Mutating a minibinder against a YdhG-like domain-containing protein

The target is a YdhG-like domain-containing protein: MTSGTDLGHSHPARHRLATTAEQKTKPTDASVADFLDSASPARRREEGHTLARIFTEVTGERPVMWGPSIVGYGSFLYVSPANPRTRGTWFKTGFSPRKAQLTFYGLKDLPAADAVLPRLGTFTEGAGCVYVKKLEDIDLDVLRELIAIAWSRMDDAVAG

The starting minibinder is: MEVYTINVDGIEVKVVRQDNESPAVYTVTFEYNGITYELNYIIDPGEKLTPDDIKEYVRDFIEEIQ

In silico complex, binder last:
């Protein structure tokens, strides 16, 4: 576990403000293959492996498990817009095969991505997430296009 | 944006989750021994921290600074 403590303060005479940031969802050494094999039912297992192949083909890199359930690709330095002292690493794009749905990350909230997303097929959205019930509900060529957009967003070694 | 408070061992803790960021950022704020602490947690935007998760994080932090 890496803990970055960023203590910044400006305060009234009687009180101090101490600010820290900690990344709870982070890269792990867990096997992506084992995770994908653990999905149920069999269709979800098949969909997870299909997604790993597609993401790996488009990005040209191998996935890493982020937290217990995200198959993530790449990394970049995240700086919170609301609090620029809050910093961490995050993956550029990825997916999580969940029991109820497939979750996709990094495929929205960029102008180029938002222009393409309506062609994906049947999906719902959350903050930063695209939810798909089954792969057959979406166009995999459009998915590849969205992954490519996410992958090109910025190099992880250069902050802004 | 989600905002609420919880009690952790007698400490009133304010919790804010930023909804328009990816990853998700939870900001947890409380006073302890004359200092206002602001703890920022970076998590999977597809997940929510439970009150028990936050209680554990606050307790762990307080133990660490003892």
């Amino acid at each position: 576990m890496t803990s970055g403590t960023d203590l910044g303060h400006s305060h009234p005479a009687r009180h101090r403000l101490a600010t820290t940031a900690e990344q709870k969802t982070k890269p792990t050494d867990a096997s992506v293959a084992d995770f994908l094999d653990s999905a149920s039912p069999a269709r979800r297992r098949e969909e997870g492996h299909t997604l790993a192949r597609i993401f790996t083909e488009v990005t040209g890199e191998r996935p890493v498990m982020w937290g217990p359930s995200i198959v993530g690709y790449g990394s970049f330095l995240y700086v919170s817009p609301a609090n620029p002292r809050t910093r961490g690493t995050w993956f550029k794009t990825g997916f999580s095969p969940r029991k109820a749905q497939l979750t996709f990350y990094g495929l929205k909230d960029l102008p180029a991505a938002d222009a393409v997303l309506p062609r994906l097929g049947t999906f719902t959205e959350g903050a930063g997430c695209v939810y798909v019930k089954k792969l057959e509900d979406i166009d995999l060529d459009v998915l590849r296009e969205l992954i490519a957009i996410a992958w090109s967003r910025m190099d992880d070694a250069v902050a802004g | 944006m989600e905002v609420y408070t919880i009690n952790v061992d007698g400490i009133e803790v304010k919790v804010v989750r930023q909804d328009n960021e990816s990853p998700a950022v939870y900001t947890v704020t409380f006073e302890y021994n004359g200092i206002t602490y602001e703890l920022n947690y970076i998590i999977d935007p597809g997940e929510k921290l439970t009150p028990d998760d936050i209680k554990e994080y606050v307790r762990d932090f307080i133990e660490e600074i003892q």

Every structure and outcome here comes from computational prediction, not from measurement.

We begin with E31K, a charge reversal on the binder's third strand, where E31 has no stable contact with the target. Is this mutant predicted to bind worse than the starting design? No, they're comparable. K31 finds no lasting partner either, which probably explains why the charge matters so little. The starting design remains the current lead.

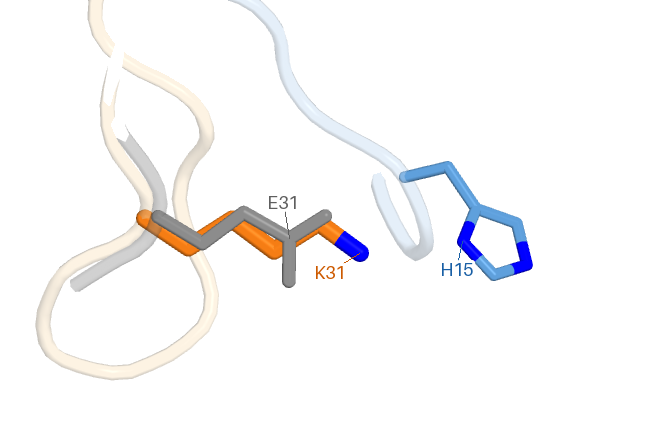
E31K near target H15, with the old side chain in gray, the new one in orange and the target in blue. Here and below, any dashes link polar atoms that lie close in one sampled model; the discussion ignores those that don't recur across predictions.

On the binder's fourth strand, I43 rests against target K24. Should we expect the target to be bound less tightly after I43S? Yes, less tightly, so I43 stays. Serine only grazes K24, and the binder's I42 and D44 lose their backbone hydrogen bonds to target T25. New contacts appear, including a salt bridge from binder D44 to target K24, but apparently cannot compensate. Isoleucine's bulk may help seat this end of the strand.

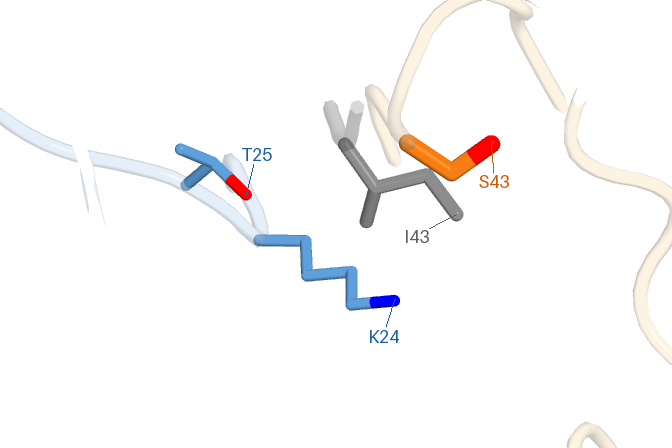
I43S with target K24 and T25.

E31S trims the binder's unengaged E31 to a small, neutral side chain. In predicted binding, is this an improvement or a regression? Neither; it performs on par, and the current lead stands. S31 also lacks a steady target contact. With negative, positive and neutral residues faring alike, this position seems to contribute little.

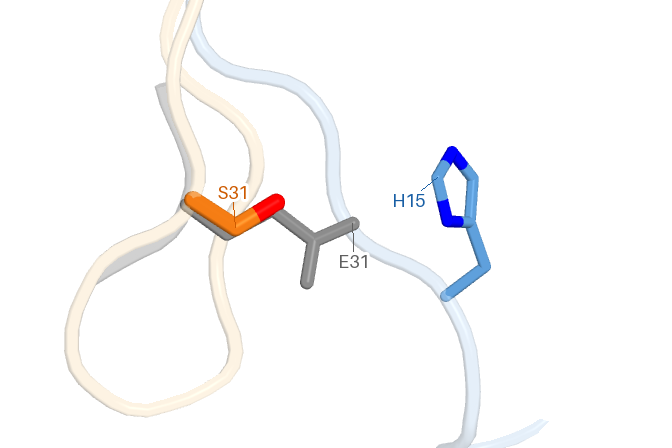
E31S near target H15.

The binder's G34 sits in a loop and just brushes target R16. True or false: G34Y would cost some predicted binding? False; it is retained, though with no gain, so glycine stays. Tyrosine makes the same glancing contact with R16, suggesting that its large ring has little to lie against.

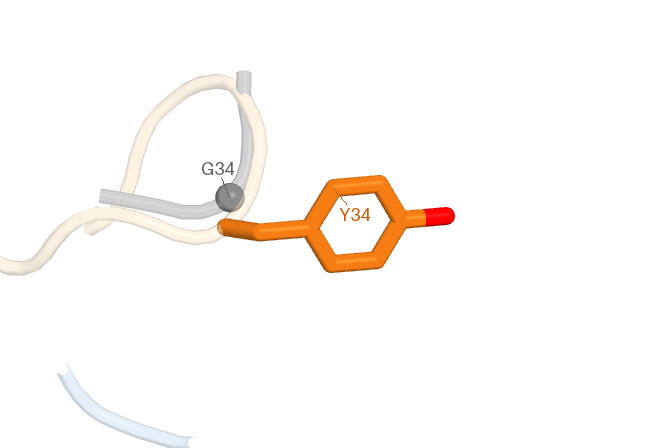
G34Y, with no target residue near enough to draw.

On the fourth strand, binder I42 forms backbone hydrogen bonds with target E22, K24 and T25 and nestles against Q23 and T86. Does I42Q affect binding? It seems to: predicted binding weakens, and the mutation is dropped. Glutamine keeps those contacts, although binder V25 loses touch with target Y78. The contacts explain little, but a polar amide may be less comfortable than a hydrocarbon in this spot.

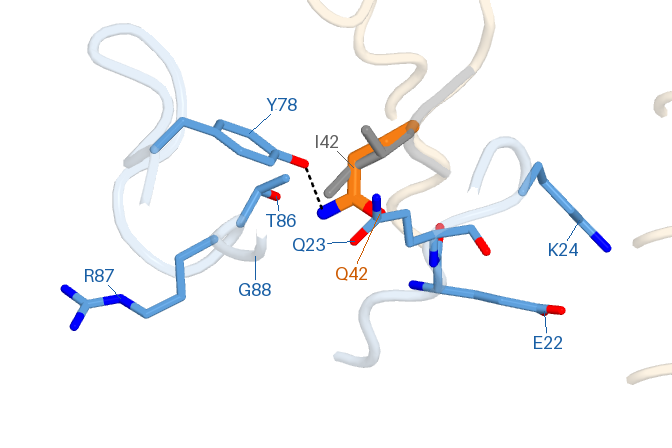
I42Q among target Q23, Y78, T86 and their neighbors.

In the loop after that strand, binder E47 forms a salt bridge with target R98. Is the E47Q mutant predicted to bind worse than the current lead? No, they're comparable, and E47 is kept. The neutral glutamine gives up the bridge and only skims target T25. Perhaps this charge pair is worth little, as is common when water competes for both partners.

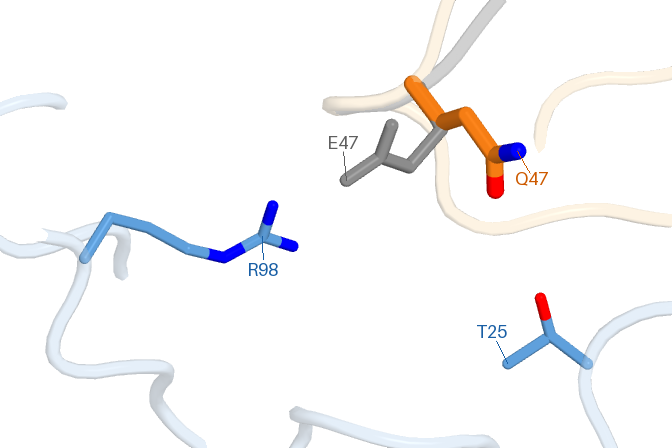
E47Q with target T25 and R98.

Midway along the fourth strand, binder N40 pairs its backbone with target T20 and E22, makes a further hydrogen bond to T20's backbone, and lies against A21 and T86. Will the modelled grip be looser after N40S? No, tighter, and this mutant becomes the current lead. Serine preserves the pairing and packing but trades the extra T20 bond for one to target T86. Its short hydroxyl side chain likely fits this space better than the longer amide.

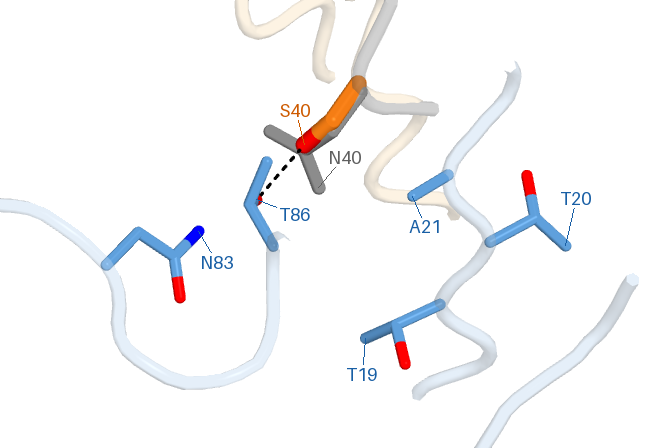
N40S with target T19, T20, A21, N83 and T86.

With S40 in place, binder I42 touches target Q23, T86 and W90 alongside its backbone pairing. Is I42T a predicted improvement or a regression? A regression, and a large one, so isoleucine stays. Threonine keeps the backbone bonds but loses target T86, and packing also lapses between binder E38, S40 and P45 and target T19, A21 and W90, respectively. Threonine branches like isoleucine, but is probably too small and polar to replace it.

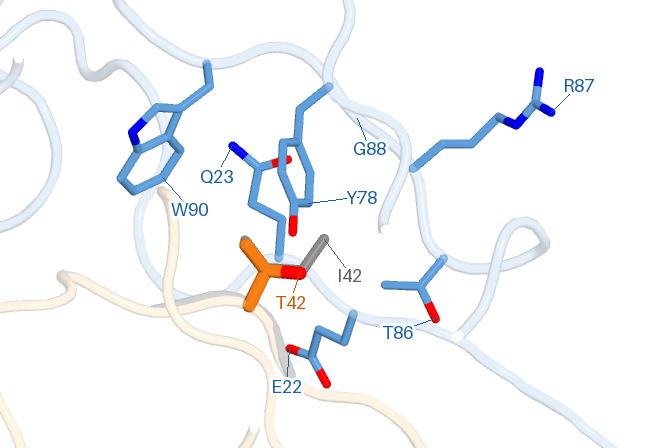
I42T among target Q23, Y78, T86, W90 and their neighbors.

Just past the strand, binder D44 forms a salt bridge with target R98, hydrogen bonds to Y105, lies against I70 and Y105, and makes a backbone hydrogen bond to T25. True or false: D44M would cost some predicted binding? True, a great deal is lost, and the mutation is discarded. The mutant cannot be placed reliably on the target, so there are no new contacts to interpret. Presumably the uncharged methionine cannot replace the carboxylate's polar interactions.

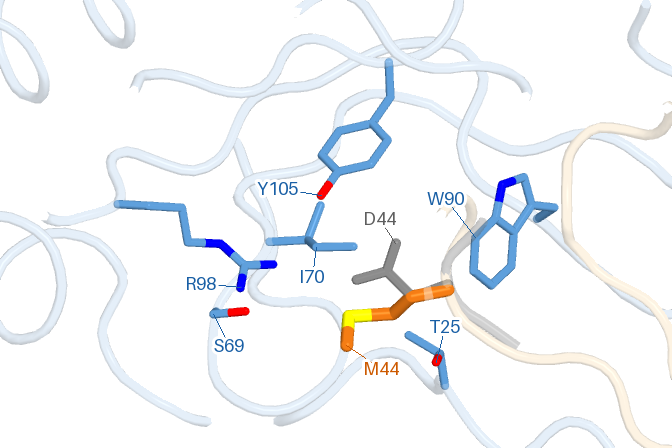
D44M with target T25, I70, R98, Y105 and their neighbors.

Binder S40 lies against target A21 and hydrogen bonds to T86. Does S40F change how the target is bound? It seems to: computed binding weakens, so serine stays. Phenylalanine keeps the backbone pairing and reaches target T19 and N83, but the T86 hydrogen bond disappears, and binder E38 loses its own contacts with T19 and N83. The ring appears to gain its contacts at a neighbor's expense.

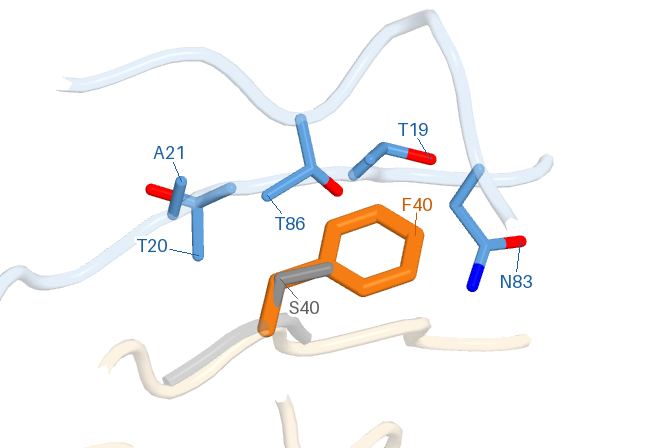
S40F with target T19, T20, A21, N83 and T86.

D44N keeps the shape of the binder aspartate that engages target R98 and Y105 while removing its charge. Is this mutant predicted to bind worse than the current lead? Yes, far worse, and D44 is retained. Again, no trustworthy arrangement of the complex emerges. Since a near match in shape fares poorly just as methionine does, the negative charge facing R98 is probably what matters. Compare binder E47, whose bridge to the same arginine is dispensable.

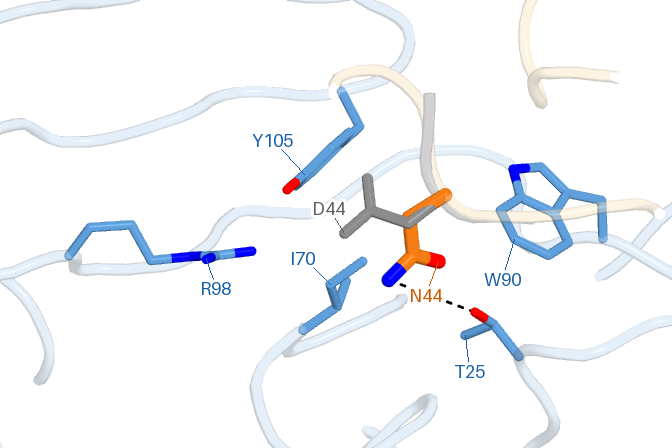
D44N with target T25, I70, W90, R98 and Y105.

In the same loop, binder G46 makes only faint contact with target Y105, C129 and Y131. Do we expect the target to be held less tightly after G46E? No, more tightly, and G46E joins N40S in the current lead. Glutamate lies against target R98 and Y131 and hydrogen bonds to Y131. Meanwhile, binder E47 loses its bridge to R98, and binder P45 parts from target W90. The new side chain's reach and hydrogen bond likely outweigh those losses.

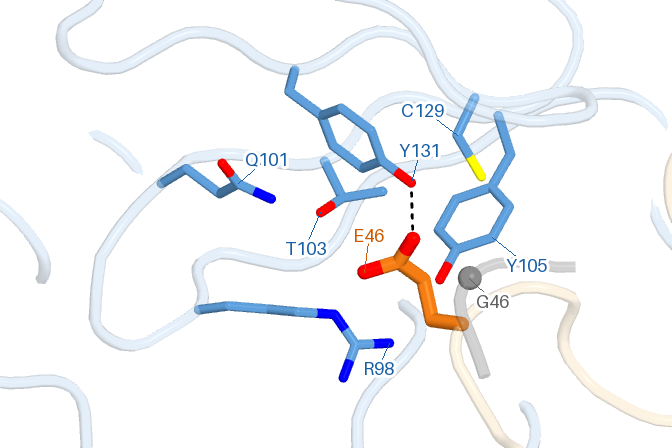
G46E with target R98, Y105, C129, Y131 and their neighbors.

Early in the fourth strand, binder T36 pairs its backbone with target R16 and A18 and leans on L17. Is T36P an improvement or a regression in modelled binding? Neither; it is on par, and threonine stays. Proline, which has no backbone NH to donate, loses the R16 bond while keeping the A18 bond and the L17 contact. This end of the pairing seems to tolerate some fraying.

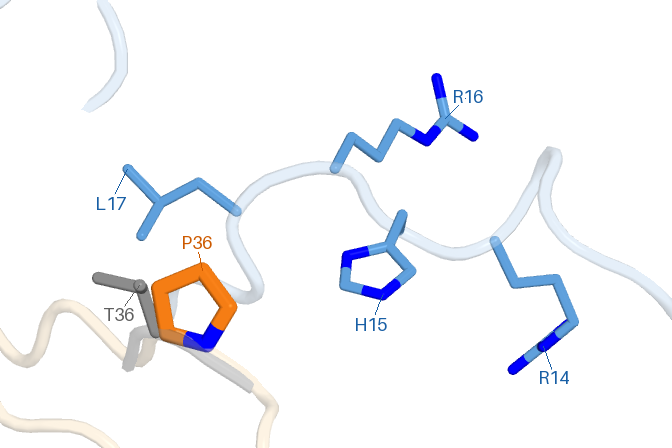
T36P beside target R14, H15, R16 and L17.

The binder's loop residue N20 scarcely reaches target A127. True or false: N20L would sacrifice some predicted binding? False; it holds about level, and the current lead is unchanged. Leucine merely grazes target D109 and A127, while binder Q18 loses contact with target A82. The added hydrophobic surface apparently finds nowhere to bury itself.

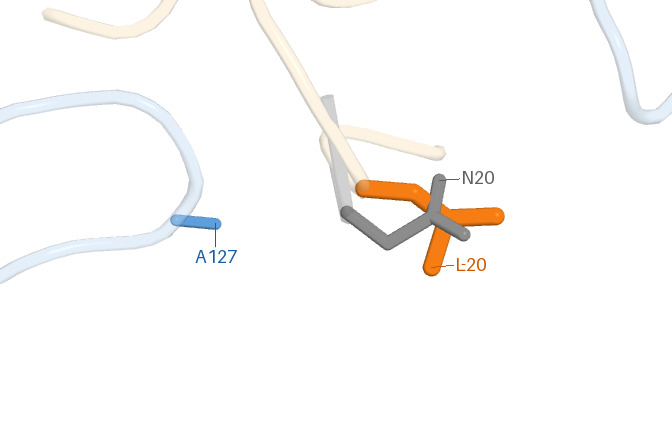
N20L near target A127.

Between the binder's D44 and E46, P45 rests on target Y105 and C129. Does P45V affect binding? It seems to: predicted binding improves, and P45V is carried forward with N40S and G46E. Valine itself only brushes target A127 and C129, while binder I42 gains contact with target Y78. The local contacts do not explain the gain, though releasing proline's backbone constraint may let nearby residues settle better.

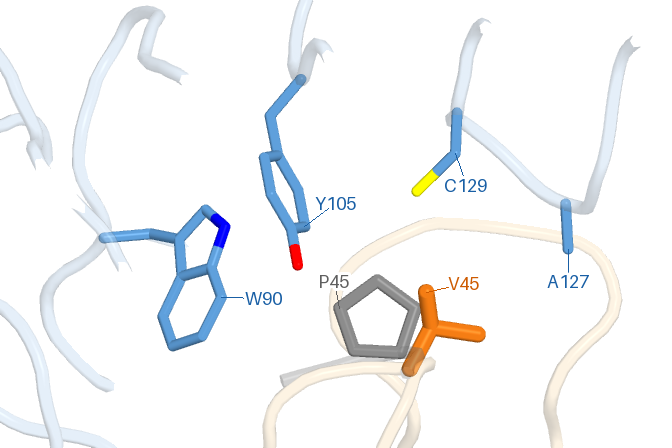
P45V with target W90, Y105, A127 and C129.

In another binder loop, P23 sits against the rings of target Y78 and W90. Is the P23V mutant predicted to bind worse than the current lead? Yes, much worse, so this proline stays. Valine still touches both rings, but the surrounding contacts shift: binder S22 leaves target G128 for W90 and Y105, binder Q18 loses target A82, and binder E38 loses a salt bridge to target R85. Here proline's rigidity may hold the loop in a useful shape.

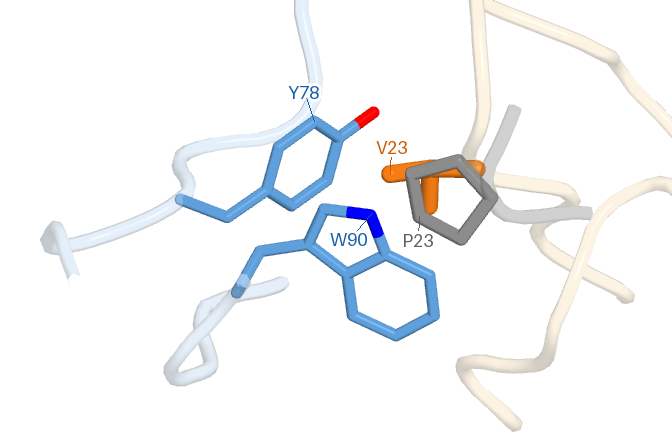
P23V with target Y78 and W90.

Binder I42 now fits against target Q23, Y78, T86 and W90. Will the target be bound less tightly after I42V, which removes a single carbon? Yes, less tightly in the prediction, and isoleucine is kept. Valine preserves the backbone bonds but no longer reaches Y78 or T86, and binder I35 loses target R16. Taken with glutamine and threonine, this suggests that the site needs both isoleucine's size and its nonpolar character.

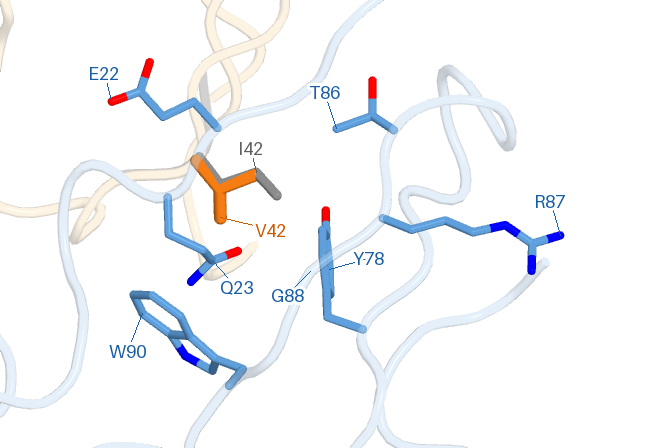
I42V among target Q23, Y78, T86, W90 and their neighbors.

The best design overall is N40S+P45V+G46E, predicted to bind far better than the starting design: MEVYTINVDGIEVKVVRQDNESPAVYTVTFEYNGITYELSYIIDVEEKLTPDDIKEYVRDFIEEIQ

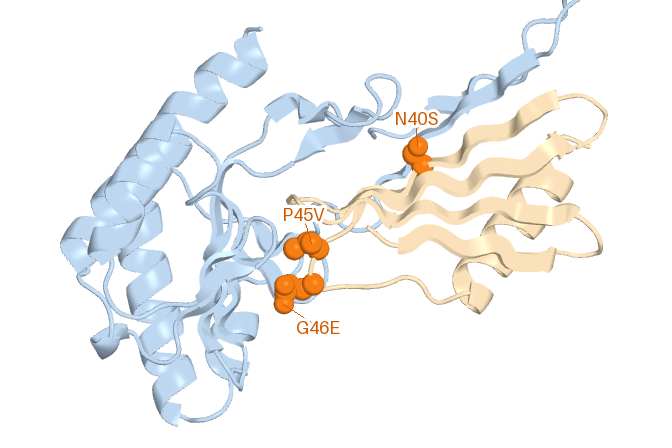
The final complex, with the target in pale blue, the binder in pale orange and the side chains changed by N40S+P45V+G46E as orange spheres.

So what does this target want from a binder? The predictions favor a strand, here binder residues 36 to 42, whose backbone pairs with the target between R16 and T25. On that binder strand, they favor a small hydrogen-bonding serine at 40, facing target T86, and isoleucine at 42, filling the space by target Q23, Y78, T86 and W90. Next door, binder I43 supplies nonpolar bulk against target K24.

In the binder's following loop, they favor a negatively charged aspartate at 44 for target R98 and Y105, valine over proline at 45, and a glutamate at 46 that reaches target Y131. In the loop facing target Y78 and W90, they favor keeping the binder's rigid P23.

They argue against removing the charge at binder position 44, putting a bulky ring at 40, making 42 smaller or more polar, cutting 43 down to serine, or exchanging P23 for valine. The mutations tried at binder positions 20, 31, 34, 36 and 47 make little difference to predicted binding.